Point mutations in a minibinder against a thioredoxin domain-containing protein

The starting design is a helical minibinder of 94 residues, modelled on a thioredoxin domain-containing protein from Pseudomonadota. All structures and binding effects described here come from computation, and none has been measured.

Target sequence: MPSGDEARAGPPPALGTRIEVPALPLLDGRTLHAADVQGQVVVLYWWASWCPFCAVQTPLMDKLWQAERARGLVLLGLSIDRKPEDAVAYLSKRGYAFPSAWVTPAVQRWLPKPRGLPVTVVLSRERRVVMSEAGQLFPEDVEAIARLL

Starting binder sequence: QINIEDLTEEEIDELSDTIAEQLKRIIKKKGKDKDGDIEKAIKFIIKFFKENGVSDELIEALEKDAESFYEGKFEVNDADKFKEFFIHILKKLQ

This is the structural model for those sequences.
């Protein structure tokens, strides 16, 4: 039986889709601004602290971001944890440094969460989708992200 | 560490979609080589739950029935069947 908004979740955005990234409050108290993404490759990464496949992919995403941030990669996590404190505690306990927002109703209106976790959407420097994947990325998918820089 | 048995109904539904989407991705990316990766993914899910607060009773039920899903050819419809089995077990044992 379908239920509320979750029953209507669909696939991740199609390749070539243009997505503008709005100003977003981050879990660490900073605000991601439009200037922070200007001219950058942006990786949108939906995750949750309770997600088994995110437990495998998230450390790879943090390593990717730390290695490539100086070359023009922005990673924006989008946590769907019910309590934002669970996302904060998870990142802190694991020592992950990548920026993440919490999926609020405003974030959901901007970009409805695709079905499943993790979900990885990569935007070119021109804000167009060049990778769009539901499910855990394989290592070659992560390598492909770095080659976009 | 979270306790998986404390997840809300909405979170269980999301986790169930997560499992199905992962199995479907393995089918899509691995094609004829998928069977080993399907088995690994299912075993990983069960191990993850065991390590994150799922009762021994639920784990035993999951392990017992999960073998039927990877003993034969695994296809997209089987990902949805595994999702429904998973939802049934978690919701009934809460």
């Amino acid at each position: 039986m379908p239920s509320g908004d979750e029953a209507r979740a669909g696939p991740p955005p199609a390749l070539g889709t243009r997505i503008e990234v709005p100003a977003l409050p981050l879990l660490d108290g900073r605000t991601l601004h439009a200037a922070d993404v200007q001219g950058q490759v942006v990786v949108l990464y939906w995750w949750a602290s309770w997600c088994p496949f995110c437990a495998v992919q998230t450390p790879l995403m943090d390593k990717l971001w730390q290695a490539e941030r100086a070359r023009g990669l922005v990673l924006l996590g989008l946590s769907i944890d019910r309590k934002p404190e669970d996302a904060v505690a998870y990142l802190s306990k694991r020592g992950y440094a990548f920026p993440s927002a919490w999926v609020t109703p405003a974030v959901q209106r901007w970009l409805p969460k695709p079905r499943g976790l993790p979900v990885t959407v990569v935007l070119s420097r021109e804000r167009r989708v060049v990778m769009s994947e539901a499910g855990q990325l394989f290592p070659e998918d992560v390598e492909a992200i770095a080659r976009l820089l | 560490q979270i306790n998986i048995e404390d997840l809300t109904e909405e979170e269980i539904d999301e986790l169930s979609d997560t499992i199905a989407e992962q199995l479907k991705r393995i089918i899509k990316k691995k094609g004829k080589d998928k069977d080993g990766d399907i088995e690994k993914a299912i075993k990983f899910i069960i191990k993850f739950f065991k390590e994150n607060g799922v009762s021994d009773e639920l784990i035993e039920a999951l392990e017992k029935d999960a073998e039927s899903f990877y003993e034969g050819k695994f296809e997209v419809n089987d990902a949805d069947k595994f999702k429904e089995f998973f939802i049934h077990i978690l919701k009934k044992l809460q």

The binder's first helix lies across several target loops. Its early turns and the preceding loop gather around the target's Trp50 and Arg82, its middle passes Lys113, Arg115 and Leu117, and its far end reaches Gln136 and Phe138. The second helix adds a hydrophobic surface against the target's Trp50, Pro52, Phe53 and Val56. Each step mutates the reference, meaning the best design so far, and is compared with it.

Step 1, Gln22→Asn, leaves predicted affinity about the same. In the binder's first helix, Gln22 rests on the target's Phe53 and Gln136 and hydrogen-bonds to the Gln136 backbone. Asparagine keeps that bond and the Phe53 contact, trades packing on Gln136 for Gly135, and adds a bond to the Leu117 backbone. Either amide seems to suit this site, and the reference keeps glutamine.

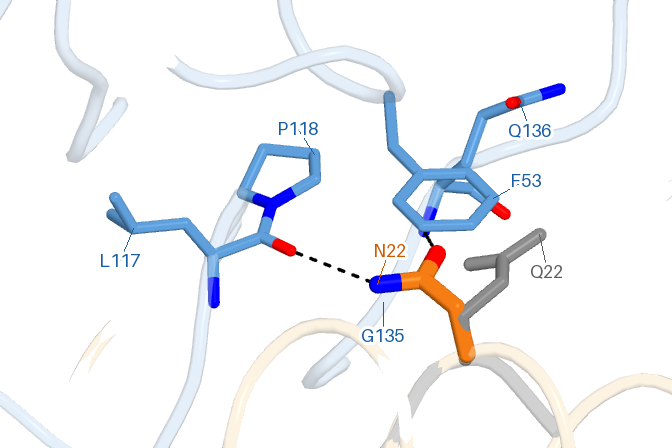
Gln22→Asn beside the target's Phe53, Leu117 and Gln136, with the old side chain in gray, the new one in orange and target residues in blue. Here and below, any dashes link polar atoms that lie close in one sampled model; the text counts only contacts that most of the models share.

Step 2 makes Glu11→Met, with no appreciable predicted gain or loss. Glu11, early in the first helix, forms a salt bridge with the target's Arg82. Methionine instead lies against the target's Trp50, which the binder's Leu7 leaves. Nonpolar packing may compensate for the missing charge pair, but the mutation is not retained.

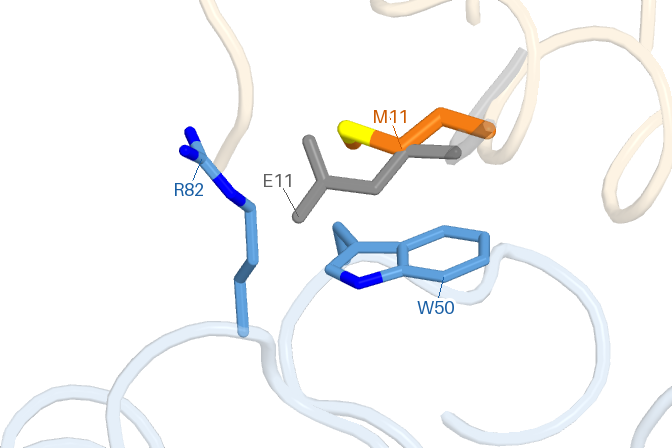
Glu11→Met with the target's Trp50 and Arg82.

In step 3, Lys30→Gln lowers predicted affinity. Lys30, at the far end of the first helix, lies against the target's Phe138, whereas glutamine finds no steady partner. The binder's Phe44 also leaves the target's Pro52, Phe53 and Val56. New contacts elsewhere, including a salt bridge from binder Lys29 to target Glu140, apparently do not make up for this.

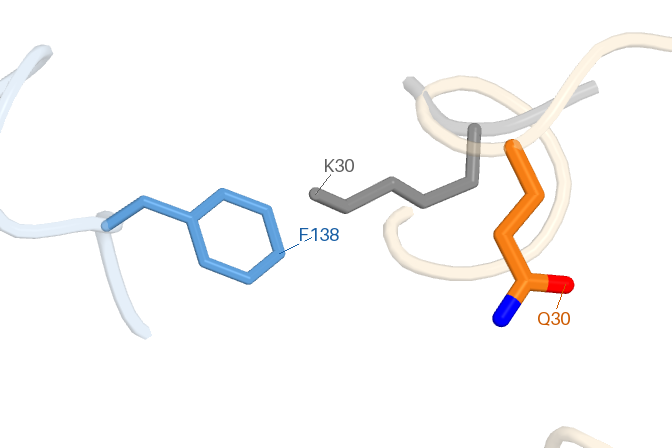
Lys30→Gln near the target's Phe138.

Step 4, Lys30→Glu, brings a large predicted loss. The contact with the target's Phe138 again disappears, and binder Phe44 comes away from Pro52 and Val56. Lysine, glutamine and glutamate rank in order from positive to negative charge, which suggests that the target's nearby Glu140 and Asp141 disfavor an acid here. Lys30 stays.

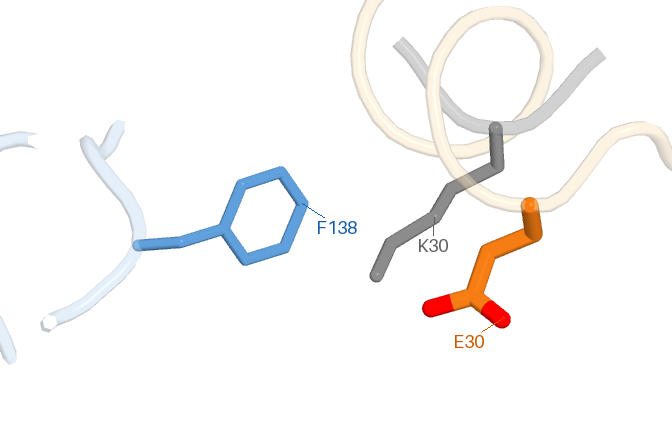
Lys30→Glu near the target's Phe138.

With Phe48→Trp in step 5, the modelled interface improves. Phe48, in the second helix, packs against the target's Trp50 and Pro52. Tryptophan keeps only Pro52, and the binder's Leu7 also loses its packing on Trp50. Aromatic rings commonly stack well on proline, but these contacts do not explain the gain. The Trp48 design becomes the reference.

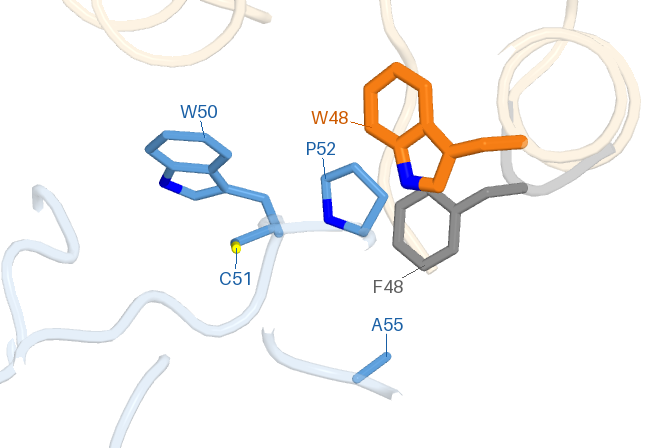
Phe48→Trp with the target's Trp50 and Pro52.

Step 6, Asp17→Gln, is expected to reduce affinity. Both side chains lie against the target's Arg115 from the middle of the first helix, and the only other change is a new contact between binder Ile19 and target Phe53. Packing offers no clear cause, although removing a negative charge beside arginine may weaken electrostatic attraction. Asp17 is kept.

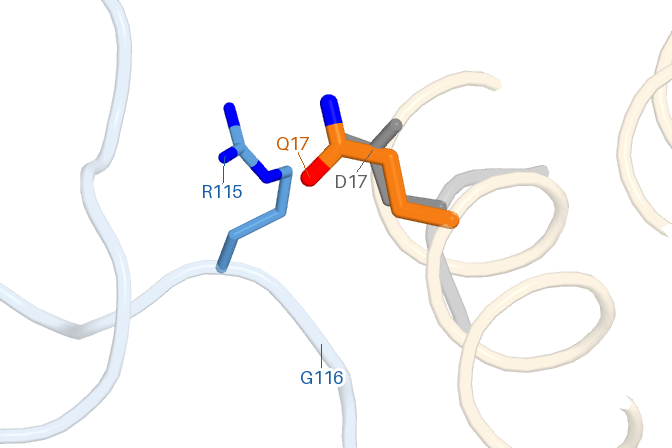
Asp17→Gln beside the target's Arg115 and Gly116.

After Glu14→Ser in step 7, predicted affinity is much lower. In the reference, this first-helix glutamate forms a salt bridge with the target's Lys113, hydrogen-bonds to the Gly116 backbone, and packs among Trp50, Ile80 and Leu117. Serine only grazes Trp50 and Ile80. The site appears to need a charged group on a side chain long enough to reach into the target's loop, and Glu14 remains.

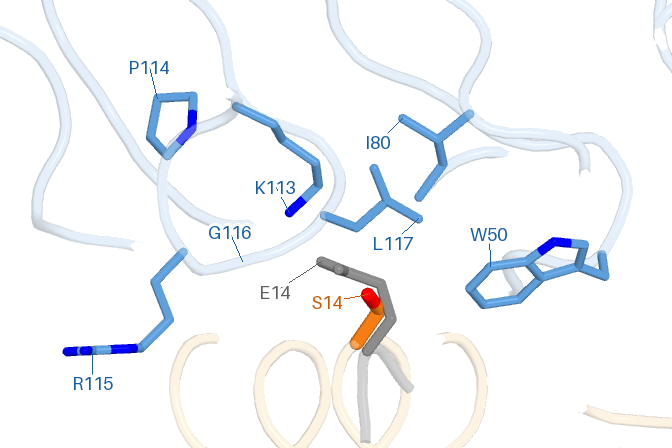
Glu14→Ser among the target's Trp50, Ile80, Lys113, Gly116 and Leu117.

Step 8 introduces Glu21→Tyr, and the modelled interface deteriorates. Glu21, further along the same helix, forms a salt bridge with the target's Arg115 and touches Ala134. Tyrosine lies on Gly116 and Ala134 but cannot replace the charge pair. Binder Leu15 and Ile19 gain contact with the target's Phe53, while binder Glu14 slips off Trp50 and Ile80. The added packing seems a poor exchange for the salt bridge, and the mutation is dropped.

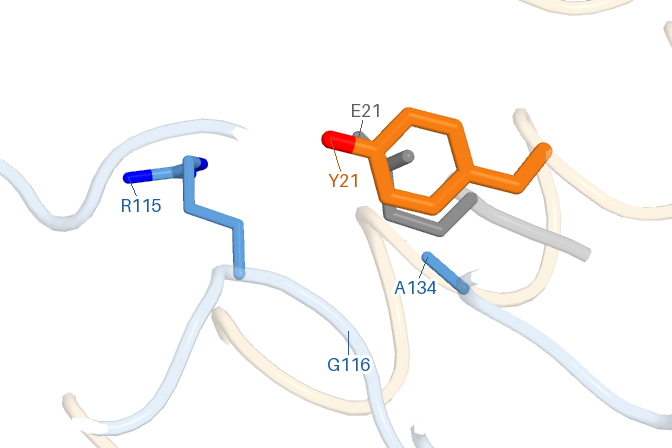
Glu21→Tyr with the target's Arg115, Gly116 and Ala134.

Step 9, Glu11→Ser, gives a large predicted loss. In the current reference, Glu11 both pairs with the target's Arg82 and leans on Trp50. Serine loses the salt bridge and scarcely reaches Trp50, and the binder's Glu14 loses its bond to the Gly116 backbone. Since methionine was tolerated in the starting design, length and packing may matter here as much as charge. Glu11 is retained.

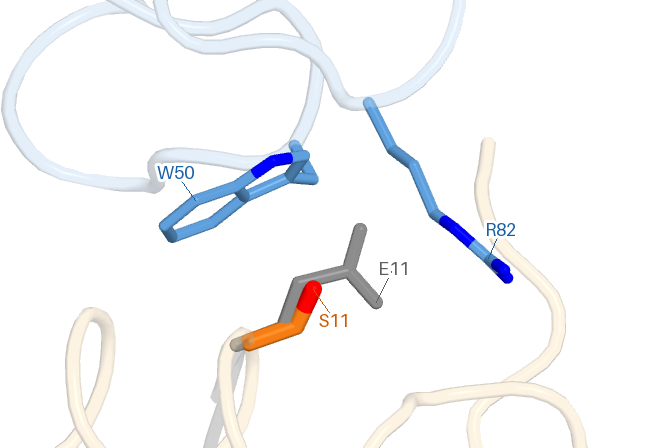
Glu11→Ser with the target's Trp50 and Arg82.

In step 10, Glu10→Asn has little effect on predicted affinity. Position 10 lies near the start of the first helix, and neither side chain holds a steady contact with the target. Its charge therefore seems dispensable, and the reference stands.

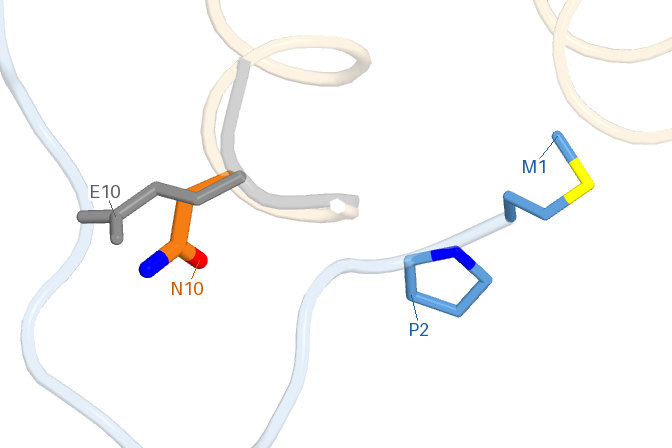
Glu10→Asn with the target's Met1 and Pro2.

Step 11, Glu10→Ala, leaves the modelled interface about as good as before. Alanine also has no lasting partner, although neighboring Glu11 loses its packing on the target's Trp50. Tolerance of both an amide and a methyl group suggests that position 10 contributes little. Glu10 stays.

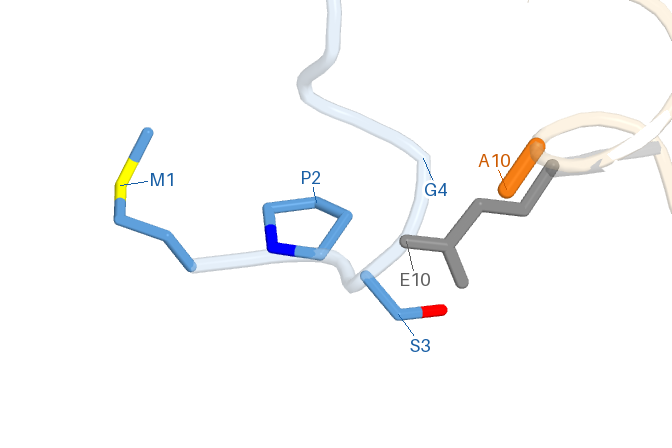
Glu10→Ala with the target's Met1 through Gly4.

Step 12 makes Thr18→Asn, and predicted affinity is lower. At the center of the first helix, Thr18 packs on the target's Phe53 and Leu117 and hydrogen-bonds to the Leu117 backbone. Asparagine preserves the Leu117 interactions but leaves Phe53, and binder Glu14 loses its bond to Gly116. Threonine probably fits better because it offers both a hydroxyl for the backbone and a methyl for the aromatic ring. It is kept.

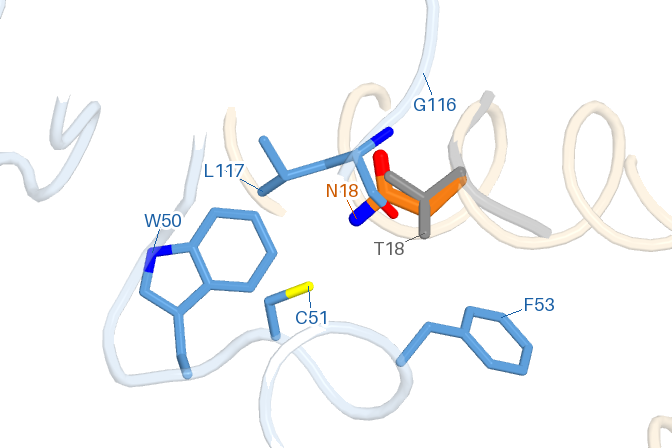
Thr18→Asn beside the target's Phe53, Gly116 and Leu117.

Gln22→Arg, in step 13, is expected to reduce affinity sharply. Arginine makes the same contacts as glutamine with the target's Phe53 and Gln136, including the backbone hydrogen bond, while binder Arg25 comes off Gly135. So small a change in contacts does not account for the loss. A site that accepts either neutral amide may be unsuited to a bulky cation, particularly one turn from Arg25. Gln22 remains.

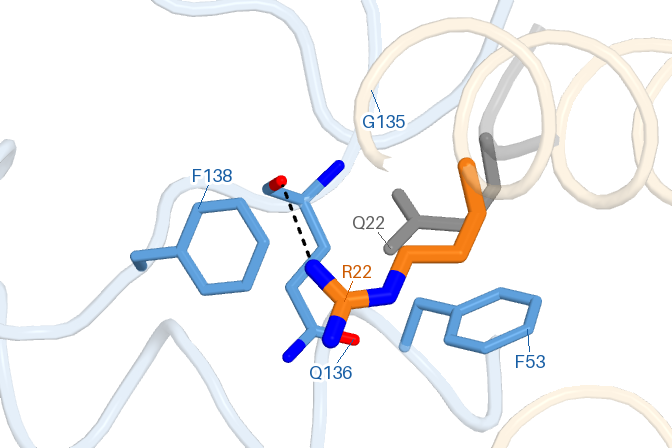
Gln22→Arg with the target's Phe53, Gly135 and Gln136.

Step 14, Leu7→Ile, produces no clear change in predicted affinity. In this reference, Leu7 sits in the loop before the first helix and only brushes the target's Arg82; isoleucine has no steady contact. Binder Thr8 leaves Arg82 and Glu11 leaves Trp50, while binder Trp48 gains a hydrogen bond to the Trp50 backbone. These shifts may roughly cancel, and leucine is retained.

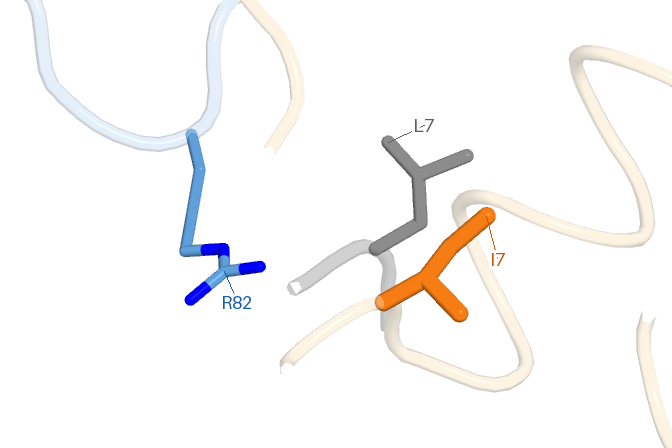
Leu7→Ile near the target's Arg82.

Step 15, Trp48→Asp, yields a predicted gain. The binder shifts its pose, and where tryptophan lay on the target's Pro52, aspartate touches Val56 and hydrogen-bonds to Gln136. At the binder's N-terminal end, Ile2 meets Pro52, Asp6 forms a salt bridge with Arg82, and Leu7 returns to Trp50. In exchange, binder Glu14 leaves Trp50 and Ile80, and Asp17 leaves Arg115. Because side chains as different as tryptophan and aspartate each improve on their predecessor, the benefit probably reflects how the whole binder settles rather than a simple size preference. The Asp48 design becomes the reference.

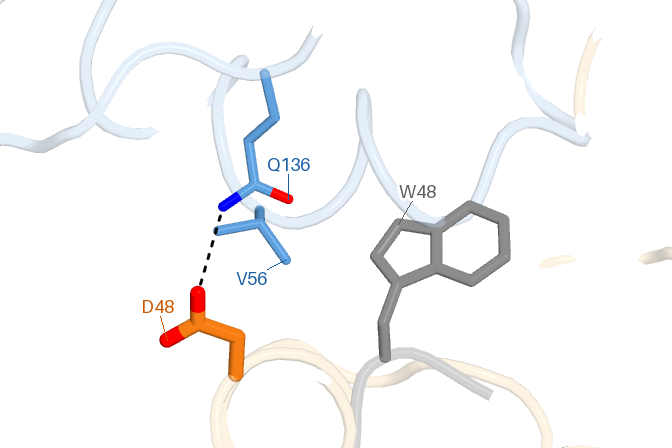
Trp48→Asp with the target's Val56 and Gln136, the old binder laid onto the new pose.

With Leu7→Phe in step 16, the modelled interface deteriorates markedly. Both side chains pack on the target's Trp50, but the salt bridge between binder Asp6 and target Arg82 disappears. The larger, rigid ring may displace a loop that accommodated either leucine or isoleucine in the earlier pose. Leu7 is kept.

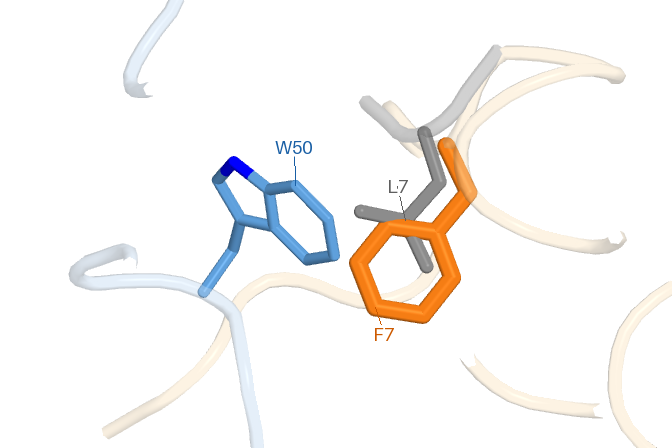
Leu7→Phe against the target's Trp50.

Step 17, Gly53→Tyr, results in a large predicted loss. The binder's Gly53, in the loop after the second helix, makes only glancing contact with the target's Arg94. The variant cannot be placed on the target with confidence, so its contacts are unknown and any explanation is tentative. Tyrosine may crowd the target or disturb a turn that depends on glycine's flexibility. The mutation is not carried forward.

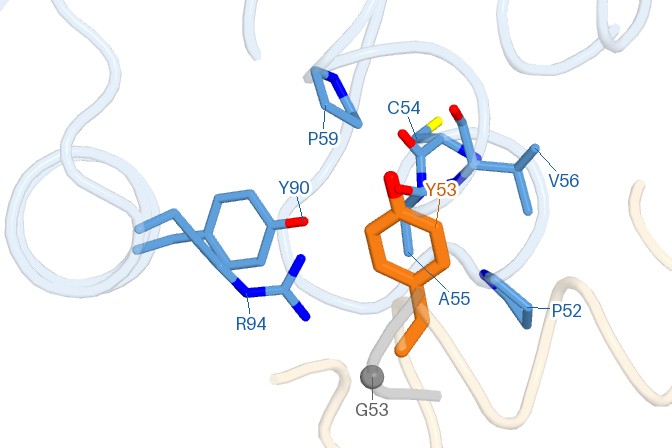
Gly53→Tyr with the target's Pro52, Val56, Tyr90 and Arg94, the variant laid onto the earlier design's pose.

The best design overall is the one from step 15. It differs from the start only by Phe48→Asp, reached by way of tryptophan. Its predicted affinity is higher than that of the starting design, and its interface is modelled with confidence.

Final binder sequence: QINIEDLTEEEIDELSDTIAEQLKRIIKKKGKDKDGDIEKAIKFIIKDFKENGVSDELIEALEKDAESFYEGKFEVNDADKFKEFFIHILKKLQ

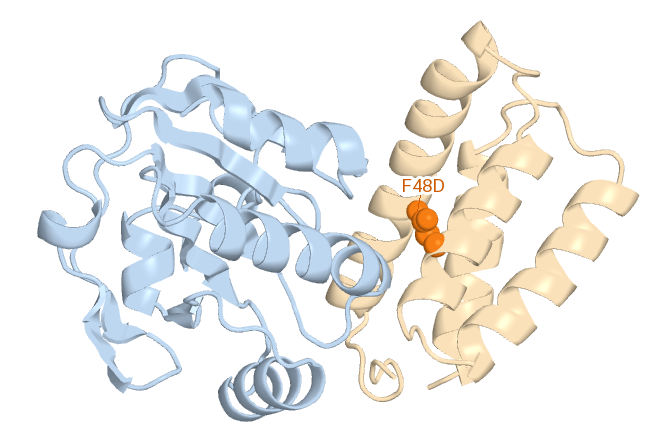
The whole final complex, with the target in pale blue, the binder in pale orange and the side chain that differs from the start as orange spheres.

Against this target, the predictions favor a nonpolar center bordered by polar and charged partners. In the final model, binder Leu7, Leu15, Thr18, Ile19 and Phe49 cover the target's patch of Trp50, Pro52, Phe53 and Val56, while binder Ile26, Lys29 and Phe44 meet Phe138. Most of these positions were not mutated, so their roles rest on the model alone.

The mutations support a long side chain at binder position 11, between the target's Trp50 and Arg82, and glutamate at 14, facing Lys113 and the Gly116 backbone. They also favor threonine at 18 against Phe53, a neutral amide at 22 for the Gln136 backbone, and aspartate at 48, where the shifted pose lets it reach Gln136. Acids at 17 and 21 and lysine at 30 were preferred in earlier poses, although they make no steady contact in the final one. Position 10 tolerates both substitutions tried. The predictions argue against shortening Glu11 or Glu14 to serine, placing arginine at 22 or an acid at 30, and putting aromatic rings at binder loop positions 7 and, less certainly, 53.